Scientist: The target is the DUF560 domain-containing protein from Ancylomarina euxinus: MCFNHIRLLLIVSNTQLRSSYLKGQIYRLRLSRDIIPAKLFADIKYSYVDYDYSYNNNSLLQHIAEFNLSWRIHKKLSFSANYEGSFEKSKTYTRLYFNLIKRF

The starting nanobody, numbered sequentially along its chain, is: QVQLQESGGGLVQPGGSLRLSCAASGSTFSIVGNGWYRQAPGKQRELVAAIQSNGTTHYADSVKGRFTISRDNAKNTVYLQMNSLKPEDTAVYYCTAVDVKPAREYWGQGTQVTVSS

Structure prediction before any mutation:
Amino acid sequence: MCFNHIRLLLIVSNTQLRSSYLKGQIYRLRLSRDIIPAKLFADIKYSYVDYDYSYNNNSLLQHIAEFNLSWRIHKKLSFSANYEGSFEKSKTYTRLYFNLIKRF
Amino acid sequence: QVQLQESGGGLVQPGGSLRLSCAASGSTFSIVGNGWYRQAPGKQRELVAAIQSNGTTHYADSVKGRFTISRDNAKNTVYLQMNSLKPEDTAVYYCTAVDVKPAREYWGQGTQVTVSS
Repeated sequence: MCFNHIRLLLIVSNTQLRSSYLKGQIYRLRLSRDIIPAKLFADIKYSYVDYDYSYNNNSLLQHIAEFNLSWRIHKKLSFSANYEGSFEKSKTYTRLYFNLIKRF
Repeated sequence: QVQLQESGGGLVQPGGSLRLSCAASGSTFSIVGNGWYRQAPGKQRELVAAIQSNGTTHYADSVKGRFTISRDNAKNTVYLQMNSLKPEDTAVYYCTAVDVKPAREYWGQGTQVTVSS
């Protein structure tokens, strides 16, 4: 489901995951907004992943969170901050990184 | 996206050993499972081994005790150690990765393993 306001986008979705050794359901939420049109943009994503391995019937849960903040400082200069995280009982991954892009 | 590249296949005598490698590149943080499949000419593709995100492993009965799947997360590489090889193990071996973002199973191009005198 997607609602398009002048400054806000909301998307919800469900996706099936299938292979011969695992299956699952993925529920996603995305929220994005032009905080300052053409200058400052924010995007938040969350995934709820419920999956099973076919051979041992273990059910596992994964949470994925992502955040992007994009800032057009100048006509040809942009900055972004990016976060991604994946959270499970047995492992955790996080990364925060930044980009600066200059166009000549 | 994730790209998978197998290596380590070749010709080996019965009773010999090979180690297959599957290097993953791209965005791998959302991969929830890895597997090895094989397909011999004229036969259906079969799952040989799988490894879960928590490190738990599974094997087809025909390879149990002879093959070992492992994963090096620092190198984004999955291995299949194949010992006591038999002519029946002759096949193209494919590695796979199951990703949740996007929801997709990625496949390598395959590597030939031939066990023959």

Colleague: All structures and binding outcomes here are computed predictions, with no measurements behind them.

Scientist: Suppose the first round puts N34→I in CDR1. Does the nanobody become a poorer binder?

Colleague: Yes, it is predicted to be poorer. Asparagine only grazes target Y21, and with isoleucine the backbone hydrogen-bonds to it. Binder F29 also gains a backbone bond to target S86. However, binder L47 loses target Y21 and binder A103 loses target T15, which may outweigh those gains. The starting design remains our reference, the best so far.

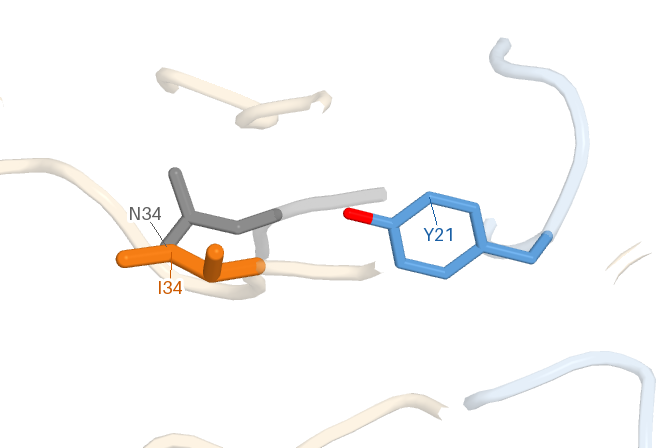
N34→I beside target Y21, with the old side chain gray, the new one orange and target residues blue. Here and below, any dashes link polar atoms that lie close in one sampled model; only those that persist from model to model count as bonds in the text.

Scientist: Rank V100→W + A103→H, both in CDR3, against the reference. Which binds more strongly?

Colleague: The reference, by prediction. Valine rests against target I26 and V49, with its backbone bonded to R28. Tryptophan moves to target Q62, I64 and S86, while histidine trades target T15 for I26 and Y51. Binder G35 also loses its backbone bond to target Y21. The added bulk may shift the fit, but neither replacement can be singled out.

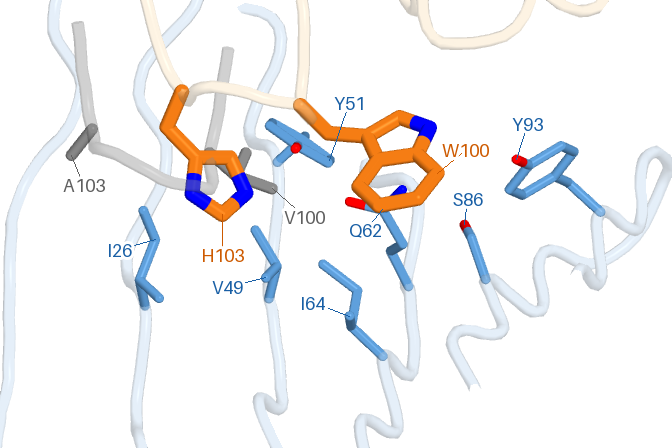
V100→W + A103→H among target I26, V49, Y51, Q62, I64 and S86.

Scientist: Is F29→W + Q52→Y something I'd regret ordering?

Colleague: No, predicted binding improves, and this becomes the reference. In CDR1, tryptophan keeps phenylalanine's contacts with target E84, S86 and Y93 and adds I64. In CDR2, tyrosine still lies against target Y53 and gives up glutamine's bond to target N56, but it reaches target Y21 and L22 and bonds to the Y21 backbone. Both rings plausibly bury more surface, though their contributions can't be separated.

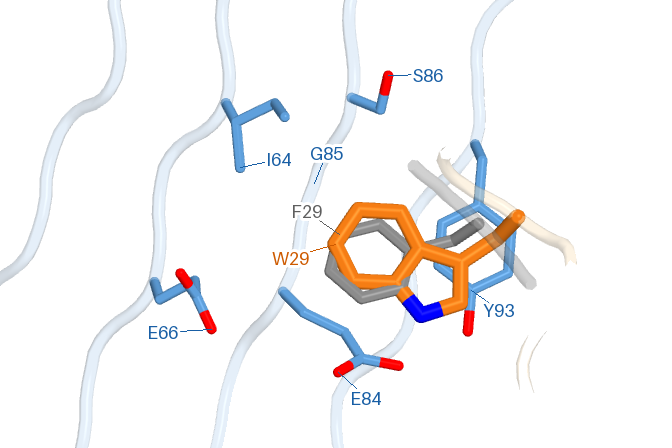
F29→W with target I64, E84, S86 and Y93.

Scientist: Could you tell me whether S30→T in CDR1 tends to improve or spoil binding?

Colleague: It tends to improve it in the model, so it carries forward. Serine has no lasting contact, whereas threonine touches I64 on a target strand, and neighbouring binder W29 picks up target G85. The extra methyl group probably suits the hydrophobic isoleucine.

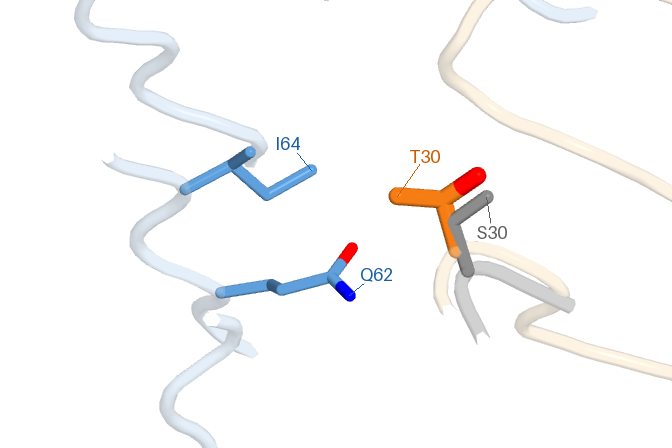
S30→T near target Q62 and I64.

Scientist: Does N34→I + Y52→W give better affinity than the reference has?

Colleague: No, poorer predicted affinity. Binder position 34 only brushes target Y21 either way. Tryptophan reproduces tyrosine's contacts with target Y21, L22 and Y53, hydrogen bond included. The contacts don't explain the decline, although N34→I is also unfavorable alone in round one.

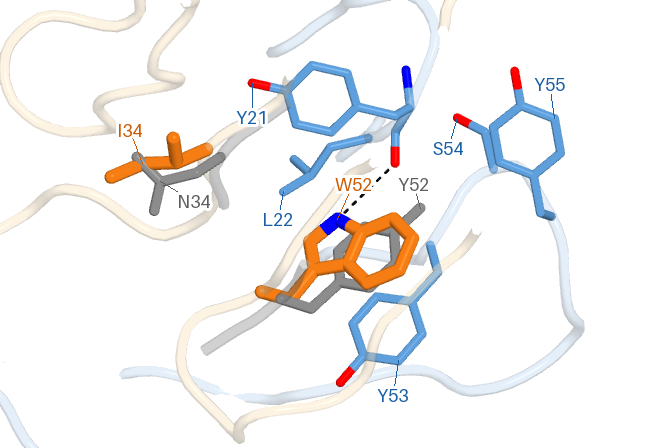
N34→I + Y52→W with target Y21, L22 and Y53.

Scientist: Suppose V100→T were present. Would this be a poorer binder?

Colleague: No, it is modelled as a better one, and becomes the reference. Threonine has nearly valine's shape and preserves the contacts with target I26, V49 and R28. It also meets target Q62 and hydrogen-bonds to it, so a hydroxyl seems to suit this partly polar patch. Elsewhere, binder T30, I31 and T56 gain hydrogen bonds to target Q62, K91 and Y53, respectively.

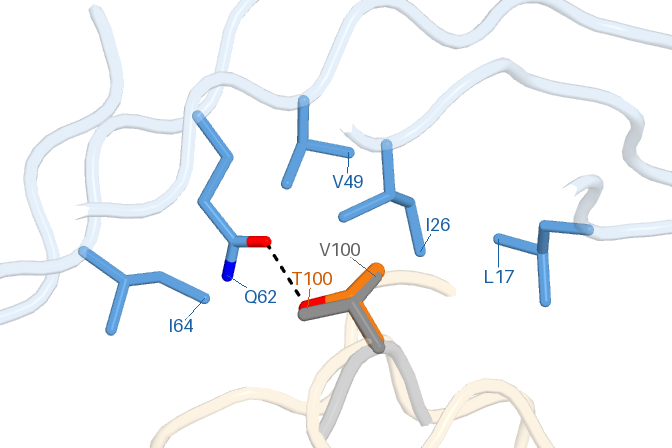
V100→T among target I26, V49 and Q62.

Scientist: How does V32→M + G35→A in CDR1 rank against the reference?

Colleague: The reference is expected to bind more strongly. Valine sits against target L22 and Y51; methionine leaves L22 and extends to target L60, Q62 and E88. Alanine touches target Y21 but lacks glycine's backbone bond to it. Binder T30 and I31 lose their backbone bonds too, so the wider reach may not repay the lost hydrogen bonding.

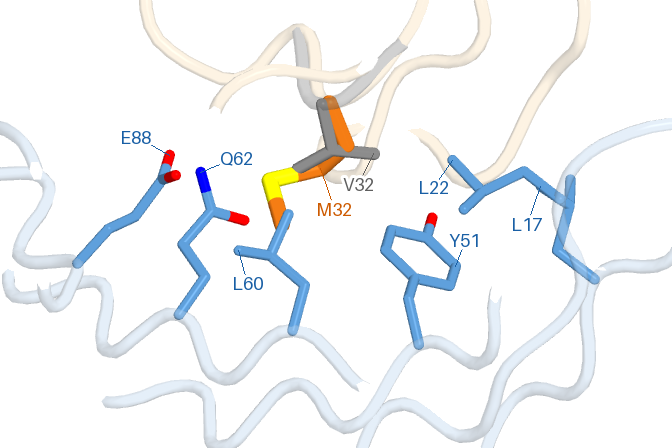
V32→M with target L22, Y51, L60, Q62 and E88.

Scientist: Would I regret ordering S53→Y in CDR2?

Colleague: Probably; computed binding gets worse. Serine hydrogen-bonds to target E88 and, through its backbone, to target S90. Tyrosine exchanges both for a contact with target K91, and the backbone bonds of binder T30 and I31 disappear. Its hydroxyl presumably sits too far out to do serine's job.

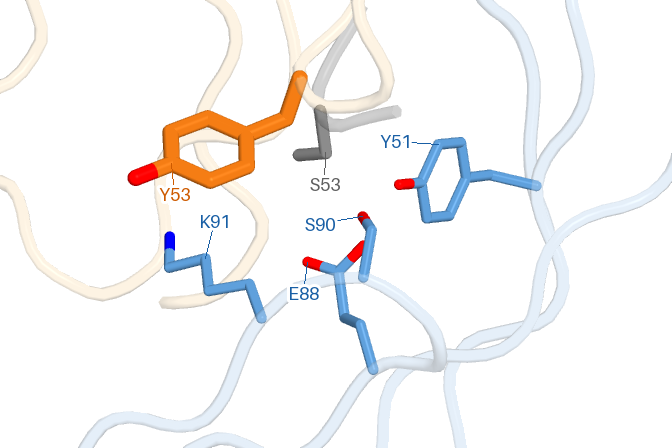
Binder S53→Y near target E88, S90 and K91.

Scientist: Does the CDR3 replacement V98→I tend to improve binding or spoil it?

Colleague: Neither, the predictions suggest, so valine stays. Isoleucine keeps valine's contacts with target L17, Y21 and L22 and adds S19. There appears to be room for another carbon, but little reward.

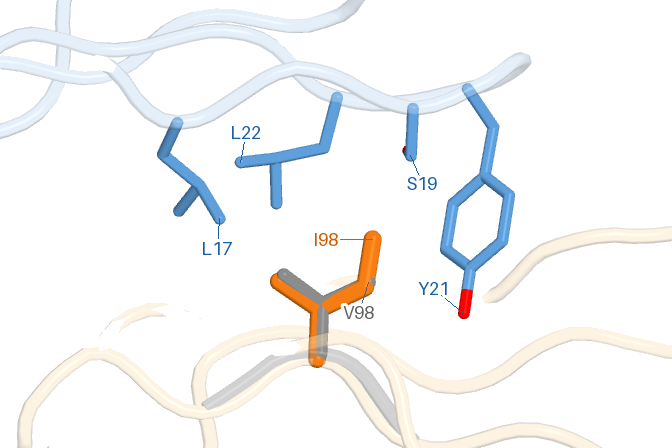
V98→I with target L17, S19, Y21 and L22.

Scientist: Does G33→Y + T96→S beat the reference on affinity?

Colleague: No, modelled affinity is poorer. In CDR1, tyrosine leans on target Y21 and L22, which glycine hardly reaches. In CDR3, serine loses threonine's hydrogen bond to target Y21. Bonds from binder G35 to target Y21 and from binder Y37 to target S20 also go, suggesting that the pair unsettles the hold on this target loop.

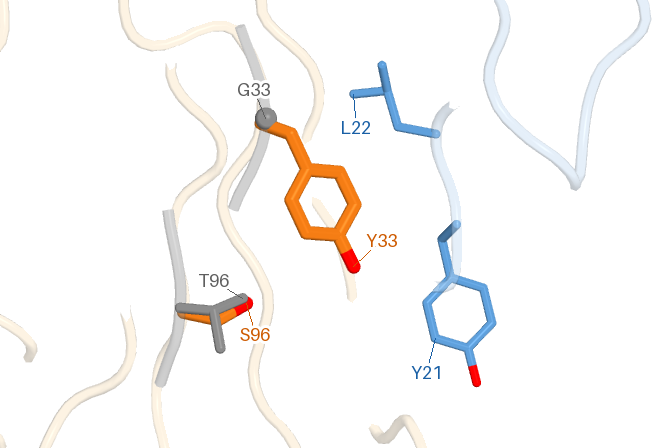
G33→Y + T96→S beside target Y21 and L22.

Scientist: Suppose this round brings V98→D. Would binding suffer?

Colleague: No, it is predicted to be about as good, and the reference stands. Aspartate gives up valine's contacts with target L17 and L22, but stays against target Y21 and hydrogen-bonds to it and S19. Polar bonds may compensate for the lost hydrophobic contact.

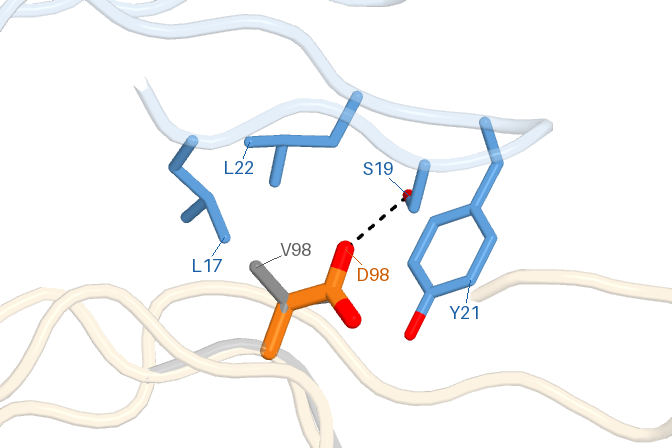
V98→D with target L17, S19, Y21 and L22.

Scientist: Which binds more strongly, T30→A + T100→I or the reference?

Colleague: The reference, by a wide predicted margin. Alanine loses threonine's contact with target I64 and its backbone bond to target Q62. Isoleucine keeps the packing at position 100 and adds target I64, but its side chain cannot hydrogen-bond to Q62. Losing both bonds to that glutamine is a plausible cause, though each replacement's share is unknown.

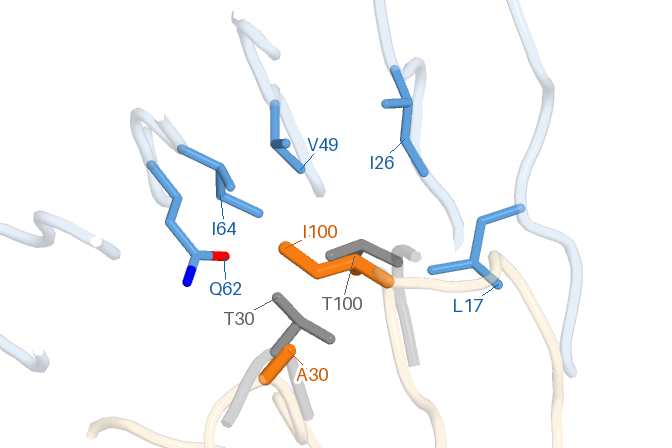
T30→A + T100→I among target I26, V49, Q62 and I64.

Scientist: Is T96→K an order I'd regret, binding-wise?

Colleague: Probably; binding is expected to weaken. Threonine hydrogen-bonds to target Y21, whereas lysine lies against it and bonds to target S19. Binder G33 and N34 gain backbone bonds to target Y21, but binder Y37 loses its packing against target S20. Since the serine variant also lacks threonine's bond and fares worse, that bond may matter.

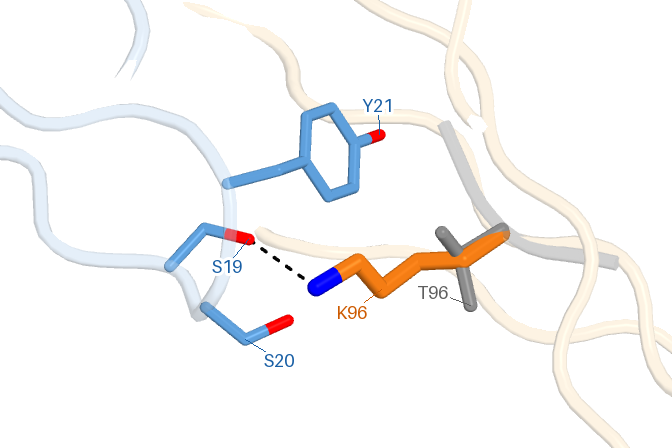
T96→K beside target S19, S20 and Y21.

Scientist: I'd like to know whether I31→M + P102→M helps or harms binding.

Colleague: It seems to do neither in the model, so the reference is unchanged. Position 31 in CDR1 bonds to target K91 through its backbone with either side chain. In CDR3, proline only skims target R28, and methionine finds no steady partner. These side chains probably contribute little.

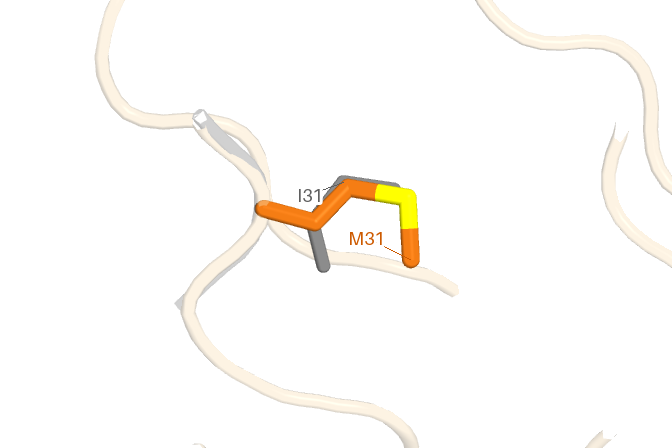
I31→M, with no target residue close enough to draw.

Scientist: Does T100→W give better affinity than the reference?

Colleague: No, far poorer predicted affinity. Tryptophan touches target Y51 and I64 but abandons target I26, V49, R28 and Q62, including both hydrogen bonds. Binder W29 also loses target I64, E66 and G85. As round two suggests, the ring seems too large for this site.

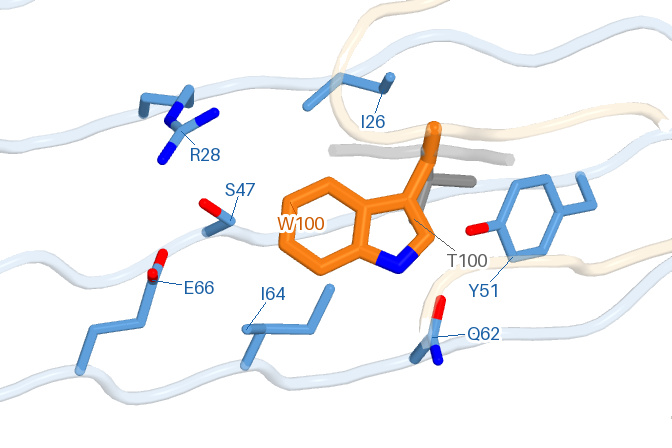
T100→W among target I26, R28, Y51, Q62 and I64.

Scientist: Suppose G35→R + S53→D were present. Would the binder be poorer?

Colleague: Yes, far poorer by prediction. In the reference, glycine bonds to target Y21 and serine to target E88 and S90. The variant cannot be placed reliably on the target, so its contacts are unknown. Arginine might crowd target Y21 and aspartate might repel target E88, but that is conjecture.

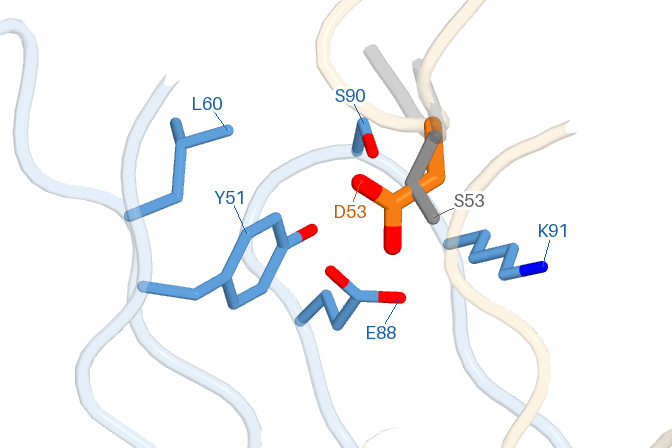
S53→D, with the variant overlaid on the earlier design's pose, near target E88, S90 and K91.

Scientist: Which design comes out best overall?

Colleague: The one carrying F29→W + S30→T + Q52→Y + V100→T, with a confidently modelled interface and far better predicted binding than the start: QVQLQESGGGLVQPGGSLRLSCAASGSTWTIVGNGWYRQAPGKQRELVAAIYSNGTTHYADSVKGRFTISRDNAKNTVYLQMNSLKPEDTAVYYCTAVDTKPAREYWGQGTQVTVSS

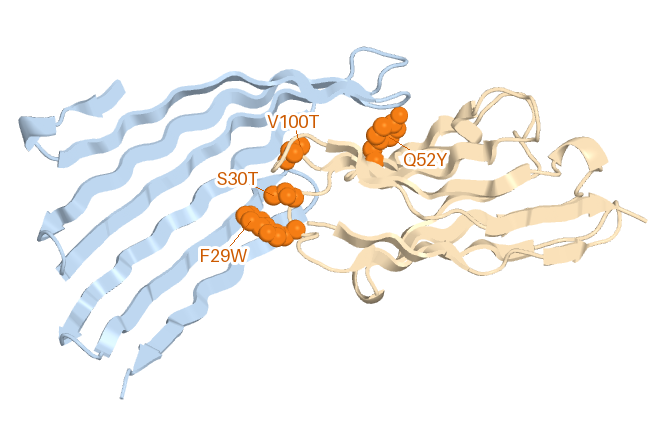
The final complex, with the target pale blue, the binder pale orange and side chains that differ from the start as orange spheres.

Scientist: So what does this target want from a binder?

Colleague: The predictions favor two aromatics, introduced together: binder W29 across the target strands around I64, E84 and Y93, and binder Y52 against target Y21, L22 and Y53. They also favor small hydroxyl-bearing residues: binder T30 and T100 around target Q62, binder S53 at target E88, and binder T96 at target Y21. Binder Y37, L47 and A50 help enclose that tyrosine, and binder K101 forms a salt bridge with target E66, though no round varies these four.

Binder positions 31, 98 and 102 tolerate the replacements tried. The predictions disfavor isoleucine at 34, tyrosine at 53, lysine at 96 and especially tryptophan at 100. Enlarging binder V32, G33 or G35 also looks risky, although that evidence comes only from paired replacements.